Interviewer: The starting design is a nanobody modelled against amicyanin from Nitrosocosmicus, possibly a single domain of it.

Target: MTINRGDKLIWVNKDFGIHTVTENQGLFGSKALRPDQTFEFTFENAGTYDYHCKLHPEMVGKIIVN

Nanobody: QVQLVESGGGLVQAGGSLRLACIASGRTFSIDAMAWFRQAPGKEREFVAAIIFSGDSTYYGESVKGRFTISRDNAKNTVYLQMNRLKPEDTAVYFCAAVEDGVIIGLNPKNFDFWGQGTQVTVSS

Co-folded model of the target and the binder:
């Protein structure tokens, strides 16, 4: 997903299980998100941010901030 | 296909209130969030408020926080914007927007899949 500096993203847990949003270098991270819980983060710096779920490490994502 | 229709715009004196409605129709079962944006002449489209259908979490732009309230009805296809203590600076075309099948919802206009045609709100001083 590609966004601009200053943009806010909202992750929504749409599953029945618990997930996290954990940036691979530790730059941001959520608590355990129960179903319907959300995590928000505002990206102030340009860069590429890789993240995963701590409970399901195969669940990965990427944010590109311009 | 989703269609969004705004209503409730109009002329109001500063300090007054308006309530906007946005009715979604079509294949609405996959909508995950709806939001309001506004655009004043010569300015870029500005985020106003959003509601996430999963859990009904709400988000507001700084300029409207405490004055505007986003909500939705139990049918989950209509979203409202209650606008209180209106200022001339709130004068704009207000757009309803929706995002489909989103685990990640960005609050920039480019991240919304469907848009209404807009409703004019004019706040006189």
């Amino acid at each position: 997903m590609t966004i601009n500096r200053g943009d806010k993203l909202i992750w929504v847990n749409k599953d029945f299980g618990i997930h996290t949003v954990t940036e691979n270098q530790g730059l941001f991270g959520s608590k355990a998100l129960r179903p319907d819980q959300t995590f928000e983060f505002t990206f102030e710096n340009a860069g590429t941010y890789d993240y995963h779920c701590k409970l399901h490490p195969e669940m990965v994502g990427k944010i590109i901030v311009n | 296909q989703v269609q969004l229709v705004e209503s409730g715009g109009g002329l109001v004196q500063a300090g007054g209130s308006l309530r906007l409605a946005c009715i979604a129709s079509g294949r609405t079962f996959s909508i995950d969030a709806m939001a309001w944006f506004r655009q004043a002449p010569g300015k870029e489209r500005e985020f106003v408020a959003a509601i996430i259908f999963s859990g009904d979490s709400t988000y507001y732009g700084e300029s409207v926080k405490g004055r505007f309230t986003i909500s939705r009805d139990n049918a989950k296809n209509t979203v409202y914007l209650q606008m209180n203590r209106l200022k001339p600076e709130d004068t704009a075309v207000y757009f309803c927007a929706a995002v489909e099948d989103g685990v990640i919802i960005g609050l920039n206009p480019k991240n919304f899949d469907f848009w209404g045609q807009g409703t004019q709100v004019t706040v006189s001083s």

Numbering runs sequentially along each chain, without an antibody scheme. How does the binder sit?

Designer: Every structure and binding effect here comes from computation, not experiment. The binder's CDR3 lies along a target strand, with V103, I105 and L107 making backbone hydrogen bonds to target V12, I10 and K8. Binder I104 rests on target M1, L9 and W11, while N108 hydrogen-bonds to target D7. CDR2 reaches the target's D36 to E40 stretch, and D32 in CDR1 forms a salt bridge with target K14.

Interviewer: Binder G102 grazes target K14, and L107 packs against target K8 and I10. Would you expect G102→L/L107→V to loosen the hold?

Designer: Yes, it is predicted to loosen, so the start remains the working design. The variant has no reliable pose. Valine may be too short to cover the same surface, but either replacement could be responsible.

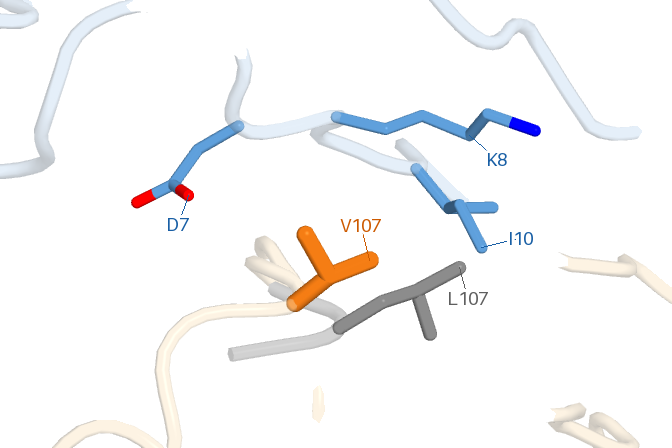
L107→V beside target D7, K8 and I10, with the old side chain gray, the new one orange and target residues blue. In every panel, a dashed line is a polar contact in that particular model; the text goes by what most predictions agree on, which may be fewer bonds.

Interviewer: Binder I105 pairs its backbone with target I10. Does I105→V weaken the interaction?

Designer: Yes, the computed interaction weakens, and the binder's placement becomes uncertain. A backbone bond doesn't explain why losing one carbon matters, though the side chain may help support the loop.

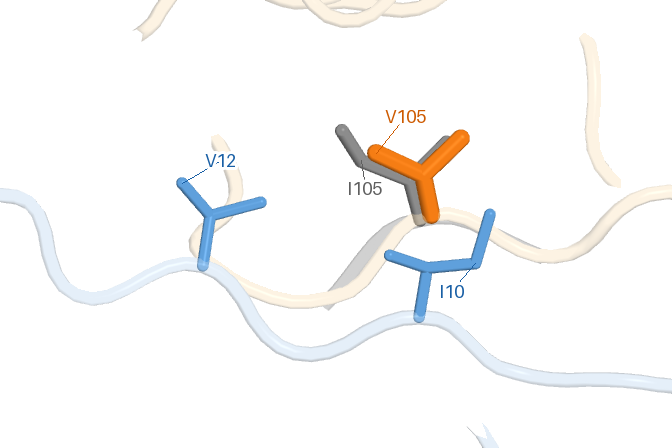
I105→V near target I10 and V12.

Interviewer: Binder Y59 lies against target I10 and E40 and hydrogen-bonds to target T38, while G102 skims target K14. True or false: Y59→N/G102→D would favor binding.

Designer: True in the prediction, and both carry forward. N59 hydrogen-bonds to target K8 and E40 while still touching I10. D102 only skims target K14, but binder V103 now packs against that lysine. An amide can both donate and accept hydrogen bonds, which may suit the oppositely charged pair, although neither replacement is isolated here.

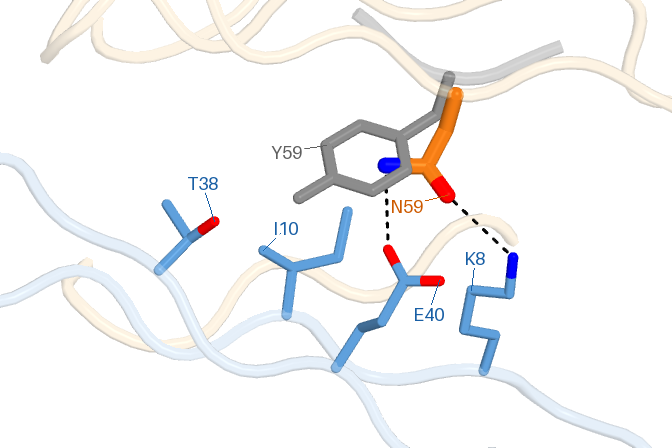
Y59→N among target K8, I10, T38 and E40.

Interviewer: Binder I52 rests on target I10 and V12, and I105 bonds to the backbone of target I10. Does I52→W/I105→W strengthen the hold?

Designer: No, predicted binding gets much weaker, with no dependable pose. The bulky rings may crowd the strand pairing, but I can't divide the blame.

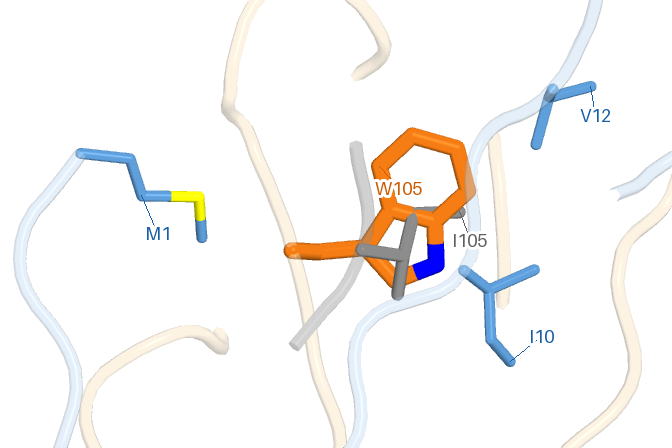
I105→W laid onto the earlier design's pose, with target M1, I10 and V12.

Interviewer: Binder D101 and D102 both sit at the fringe of target K14. Would D101→G/D102→R loosen the hold?

Designer: Yes, the model has it loosening and can't settle on a position for the binder. Removing both negative charges and adding a positive one near a lysine is plausibly unfavorable.

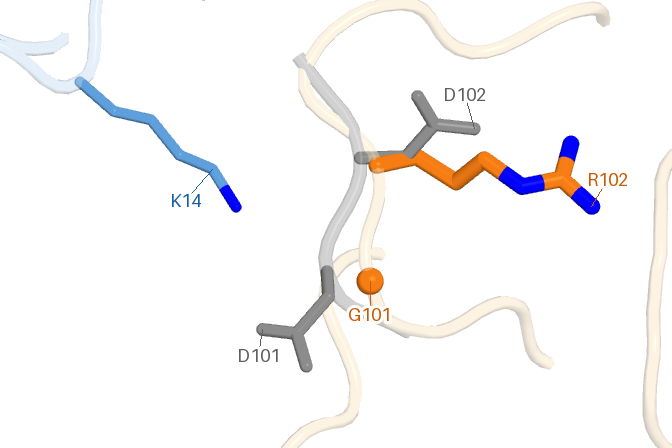
D101→G/D102→R near target K14.

Interviewer: Binder G106 brushes target M1, K8 and L9. Does G106→N weaken the interaction?

Designer: No, the predicted interaction tightens greatly, and N106 joins the working design. It hydrogen-bonds to target D7 and packs against D7 and L9, while binder D102 gains a backbone hydrogen bond to target K14. Asparagine seems to fill space that glycine leaves empty and give the target's aspartate a partner.

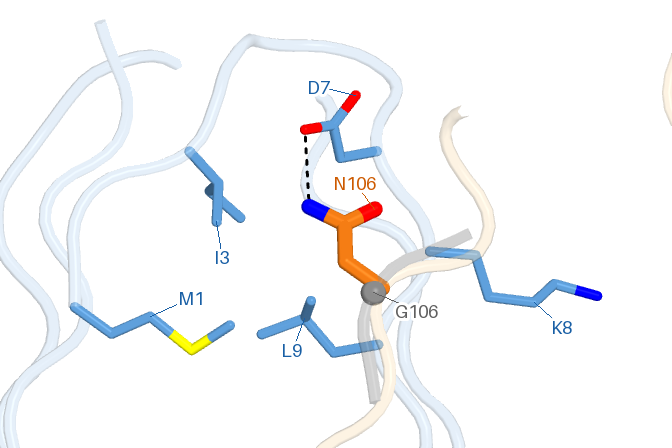
G106→N with target M1, I3, D7, K8 and L9.

Interviewer: Binder G55 makes only glancing contact with target D36. True or false: G55→N would favor binding.

Designer: True, as computed, so it is kept. N55 hydrogen-bonds to target T38, and binder S54 shifts its hydrogen bond to the backbone of target D36. The gain probably comes from reaching a polar partner that glycine cannot.

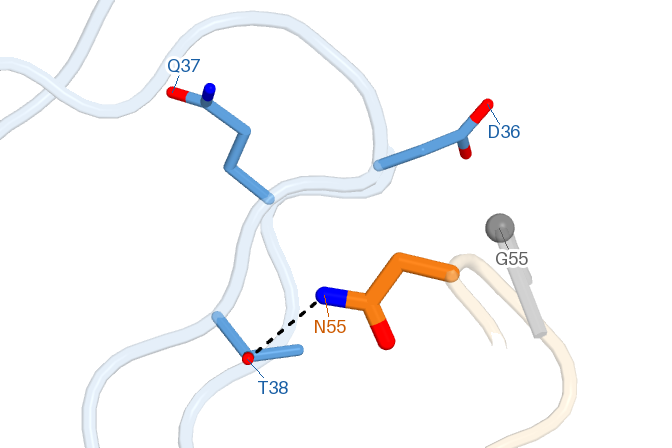
G55→N beside target D36, Q37 and T38.

Interviewer: Binder D102 has a backbone hydrogen bond to target K14, and N106 engages target D7 and L9. Does D102→G/N106→T strengthen the hold?

Designer: No, modelled binding gets far weaker, and the pose is unreliable. Threonine is shorter and branched, so it may miss target D7, though this pair alone can't establish that.

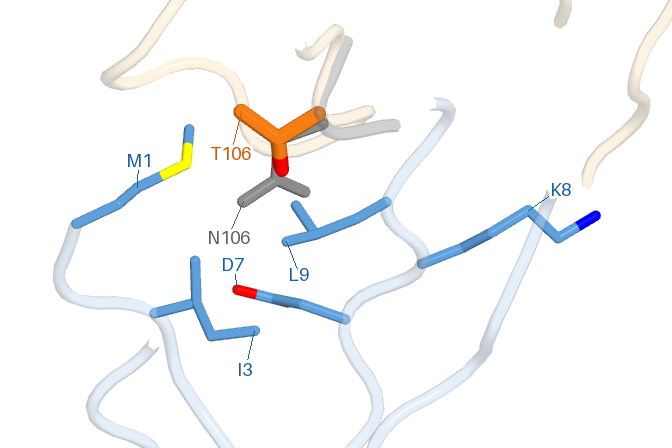
N106→T with target M1, I3, D7, K8 and L9.

Interviewer: Binder N55 bonds to target T38, and I105 pairs with target I10. Would you expect N55→G/I105→K to loosen the hold?

Designer: Yes, sharply, according to a prediction that yields no firm pose. Glycine gives up the amide that reaches target T38, and lysine puts a charge amid the strand pairing. Both could contribute.

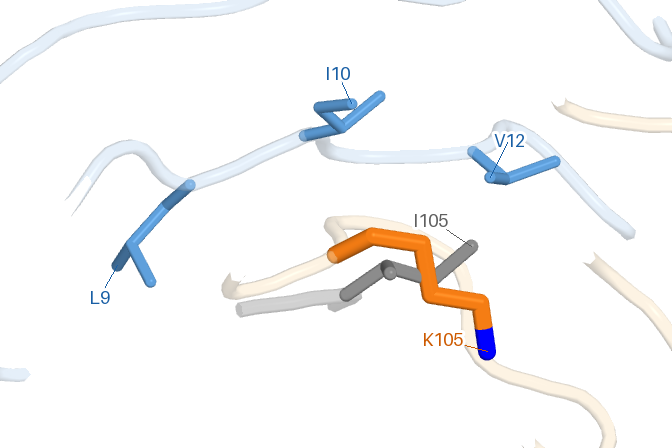
I105→K laid onto the earlier design's pose, with target L9, I10 and V12.

Interviewer: Binder I104 nestles against target M1, L9 and W11. Does I104→V weaken the interaction?

Designer: Yes, it is predicted to weaken. Valine touches the same residues, but with one carbon fewer it probably fills this hydrophobic patch less completely.

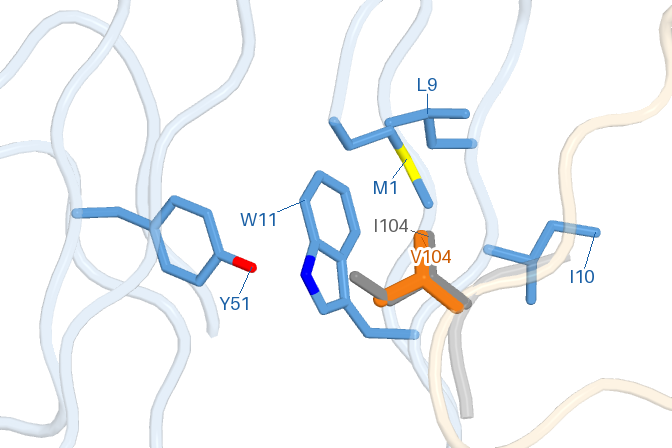
I104→V among target M1, L9, I10, W11 and Y51.

Interviewer: Target K14 has a salt bridge with binder D32 and a backbone hydrogen bond with binder D102. True or false: D32→Y/D102→S would favor binding.

Designer: False; the model strongly disfavors it. Y32 merely leans on target K14, and S102 just grazes target V12. The lysine loses both polar links, and packing against a ring apparently can't make up for them.

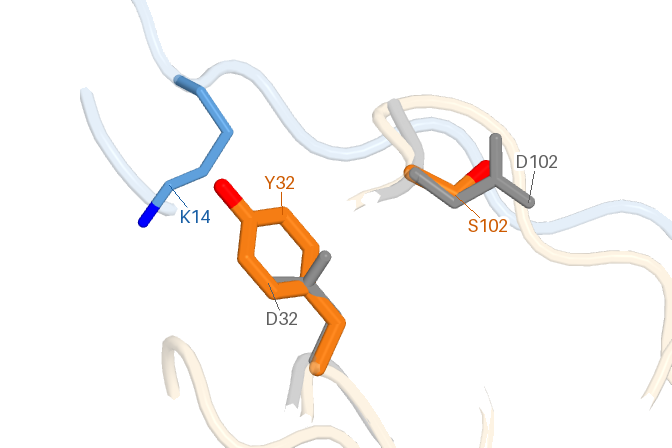
D32→Y/D102→S around target K14.

Interviewer: Binder I105 has its backbone paired with target I10. Does I105→K alone strengthen the hold?

Designer: No, computed binding gets much weaker, without a trustworthy pose. So lysine is damaging even with binder N55 intact. Since valine also falls short, I infer that the position needs isoleucine's size as well as its nonpolar character.

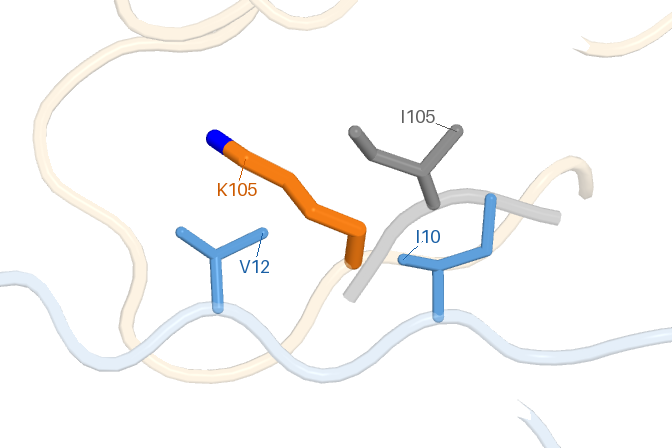
I105→K near target I10 and V12.

Interviewer: Binder L107 bonds to the backbone of target K8 and packs against K8 and I10. Would L107→G loosen the hold?

Designer: Yes, it is expected to loosen greatly, and the binding arrangement is left unresolved. Glycine could still make the backbone bond, but it removes the packing and probably makes the loop floppier.

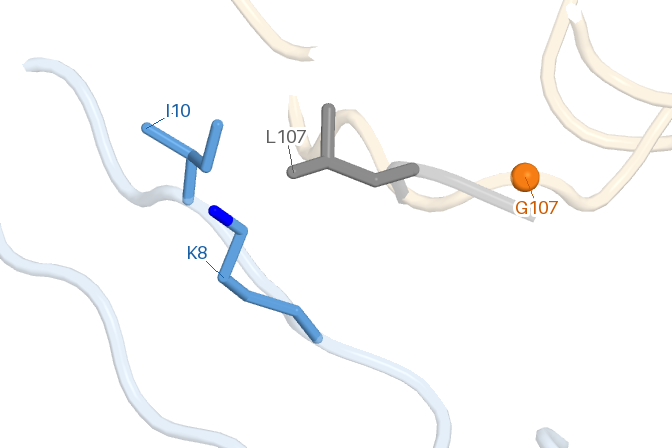
L107→G beside target K8 and I10.

Interviewer: Binder N59 hydrogen-bonds to target K8 and E40. Does N59→I weaken the interaction?

Designer: Yes, by a large predicted margin. Isoleucine packs against target K8 and I10 but offers no side-chain hydrogen bonds. This spot seems to prefer a compact polar partner for its charged residues.

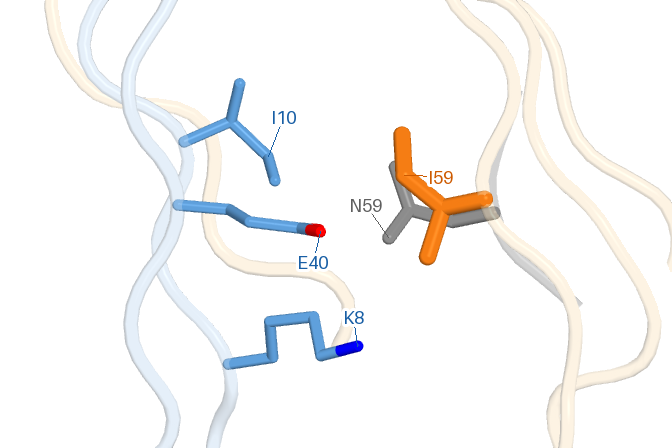
N59→I with target K8, I10 and E40.

Interviewer: Binder L107 covers target K8 and I10 while pairing with the K8 backbone. True or false: L107→Q would favor binding.

Designer: False; predicted binding suffers badly, and no convincing pose emerges. Glutamine has the reach, but its polar tip probably suits target I10 and the carbon chain of K8 poorly. Together with the glycine result, that suggests a need for nonpolar bulk.

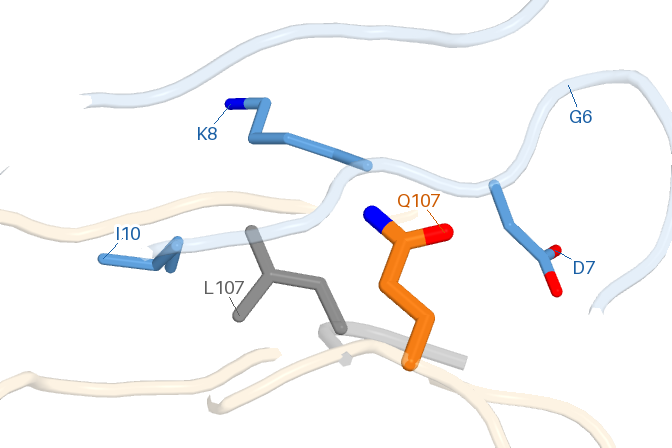
L107→Q near target G6, D7, K8 and I10.

Interviewer: Binder S54 touches target D36 and hydrogen-bonds to its backbone, while V103 pairs with target V12. Does S54→R/V103→T strengthen the hold?

Designer: Yes, it strengthens predicted binding, and both enter the working design. R54 forms a salt bridge with target D36 and packs against V12, K14 and D36. T103 keeps the backbone pairing and lies against target K14. The salt bridge may outweigh the cost of arginine's charge approaching that lysine, but the replacements share the credit.

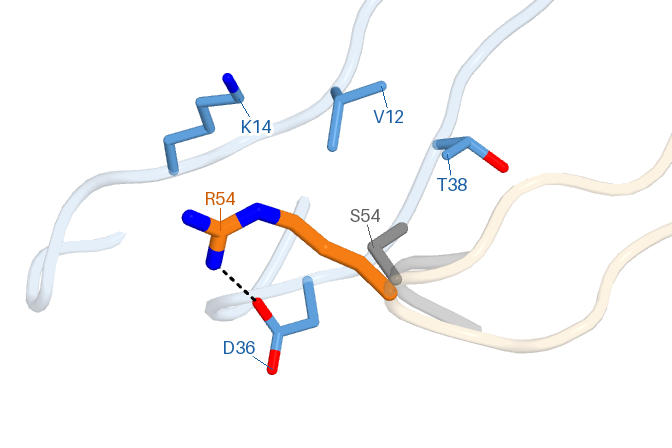
S54→R among target V12, K14, D36 and T38.

Interviewer: Binder N108 touches target D7 and hydrogen-bonds to it. Would you expect N108→F to loosen the hold?

Designer: Yes, the computed hold is far looser, and the pose is in doubt. Phenylalanine can't donate that hydrogen bond, and its ring is probably a poor neighbor for a carboxylate.

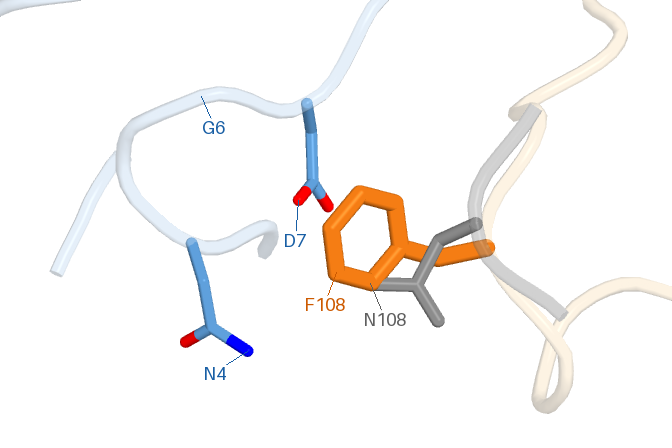
N108→F near target N4, G6 and D7.

Interviewer: In the working design, binder D102 now only brushes target K14. Does D102→G weaken the interaction?

Designer: No, the predicted interaction is essentially unaffected, and D102 stays. Glycine skims target V12 and K14, and binder T103 loses its packing on K14. The aspartate seems dispensable here. That points toward Y59→N, N106→T and D32→Y as the main drivers in their pairs, though the surrounding sequence differs.

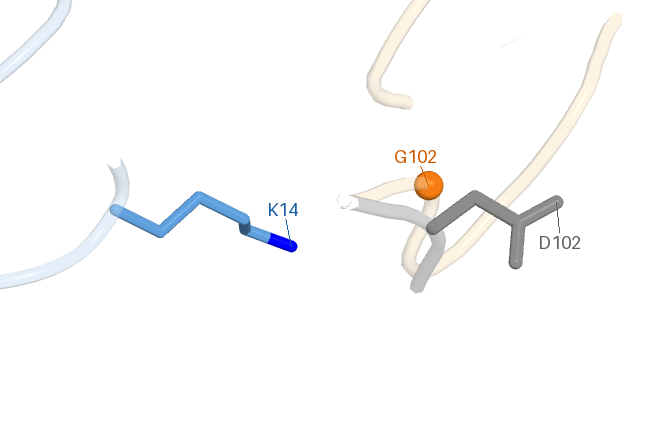
D102→G near target K14.

Interviewer: Binder R54 has a salt bridge with target D36 and lies against V12 and K14, while L107 packs on target K8 and I10. True or false: R54→L/L107→V would favor binding.

Designer: False; it is predicted to disfavor binding heavily, with the binder's position unclear. Leucine cannot form the salt bridge, and valine shortens a side chain that tolerates neither glycine nor glutamine. Their separate costs are unknown.

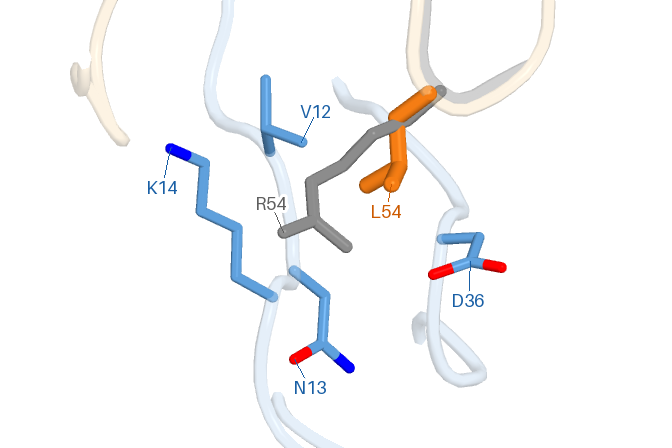
R54→L with target V12, N13, K14 and D36.

Interviewer: Which design comes out best overall?

Designer: The one carrying S54→R/G55→N/Y59→N/G102→D/V103→T/G106→N. Its predicted binding is far better than the start's, and its interface is modelled with confidence.

Final sequence: QVQLVESGGGLVQAGGSLRLACIASGRTFSIDAMAWFRQAPGKEREFVAAIIFRNDSTNYGESVKGRFTISRDNAKNTVYLQMNRLKPEDTAVYFCAAVEDDTIINLNPKNFDFWGQGTQVTVSS

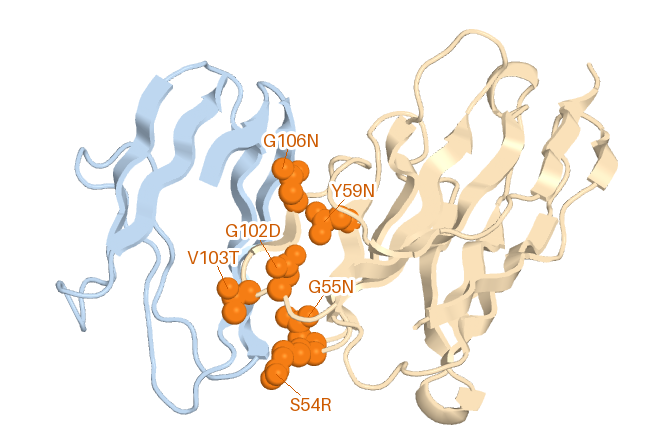
The final complex, with the target pale blue, the binder pale orange and side chains that differ from the start as orange spheres.

Interviewer: What does this target want from a binder?

Designer: The predictions favor a CDR3 that pairs its backbone with target K8, I10 and V12 through binder positions 107, 105 and 103. Along it, they favor full-sized aliphatic side chains: isoleucine at 104 for the target's M1, L9 and W11 patch, isoleucine at 105, and leucine at 107 over target K8 and I10.

Around that core, they favor matched polar partners. Binder asparagines at 106 and 108 serve target D7, one at 59 serves target K8 and E40, and one at 55 serves target T38. Binder D32 meets target K14, and R54, supported only in combination with T103, meets target D36. Binder position 102 accepts aspartate or glycine.

The models argue against trimming the core side chains, putting charged or polar groups at 105 or 107, and trading polar contacts for hydrophobic ones. With less certainty, they also discourage tryptophans at 52 and 105 and stripping the negative charge around target K14.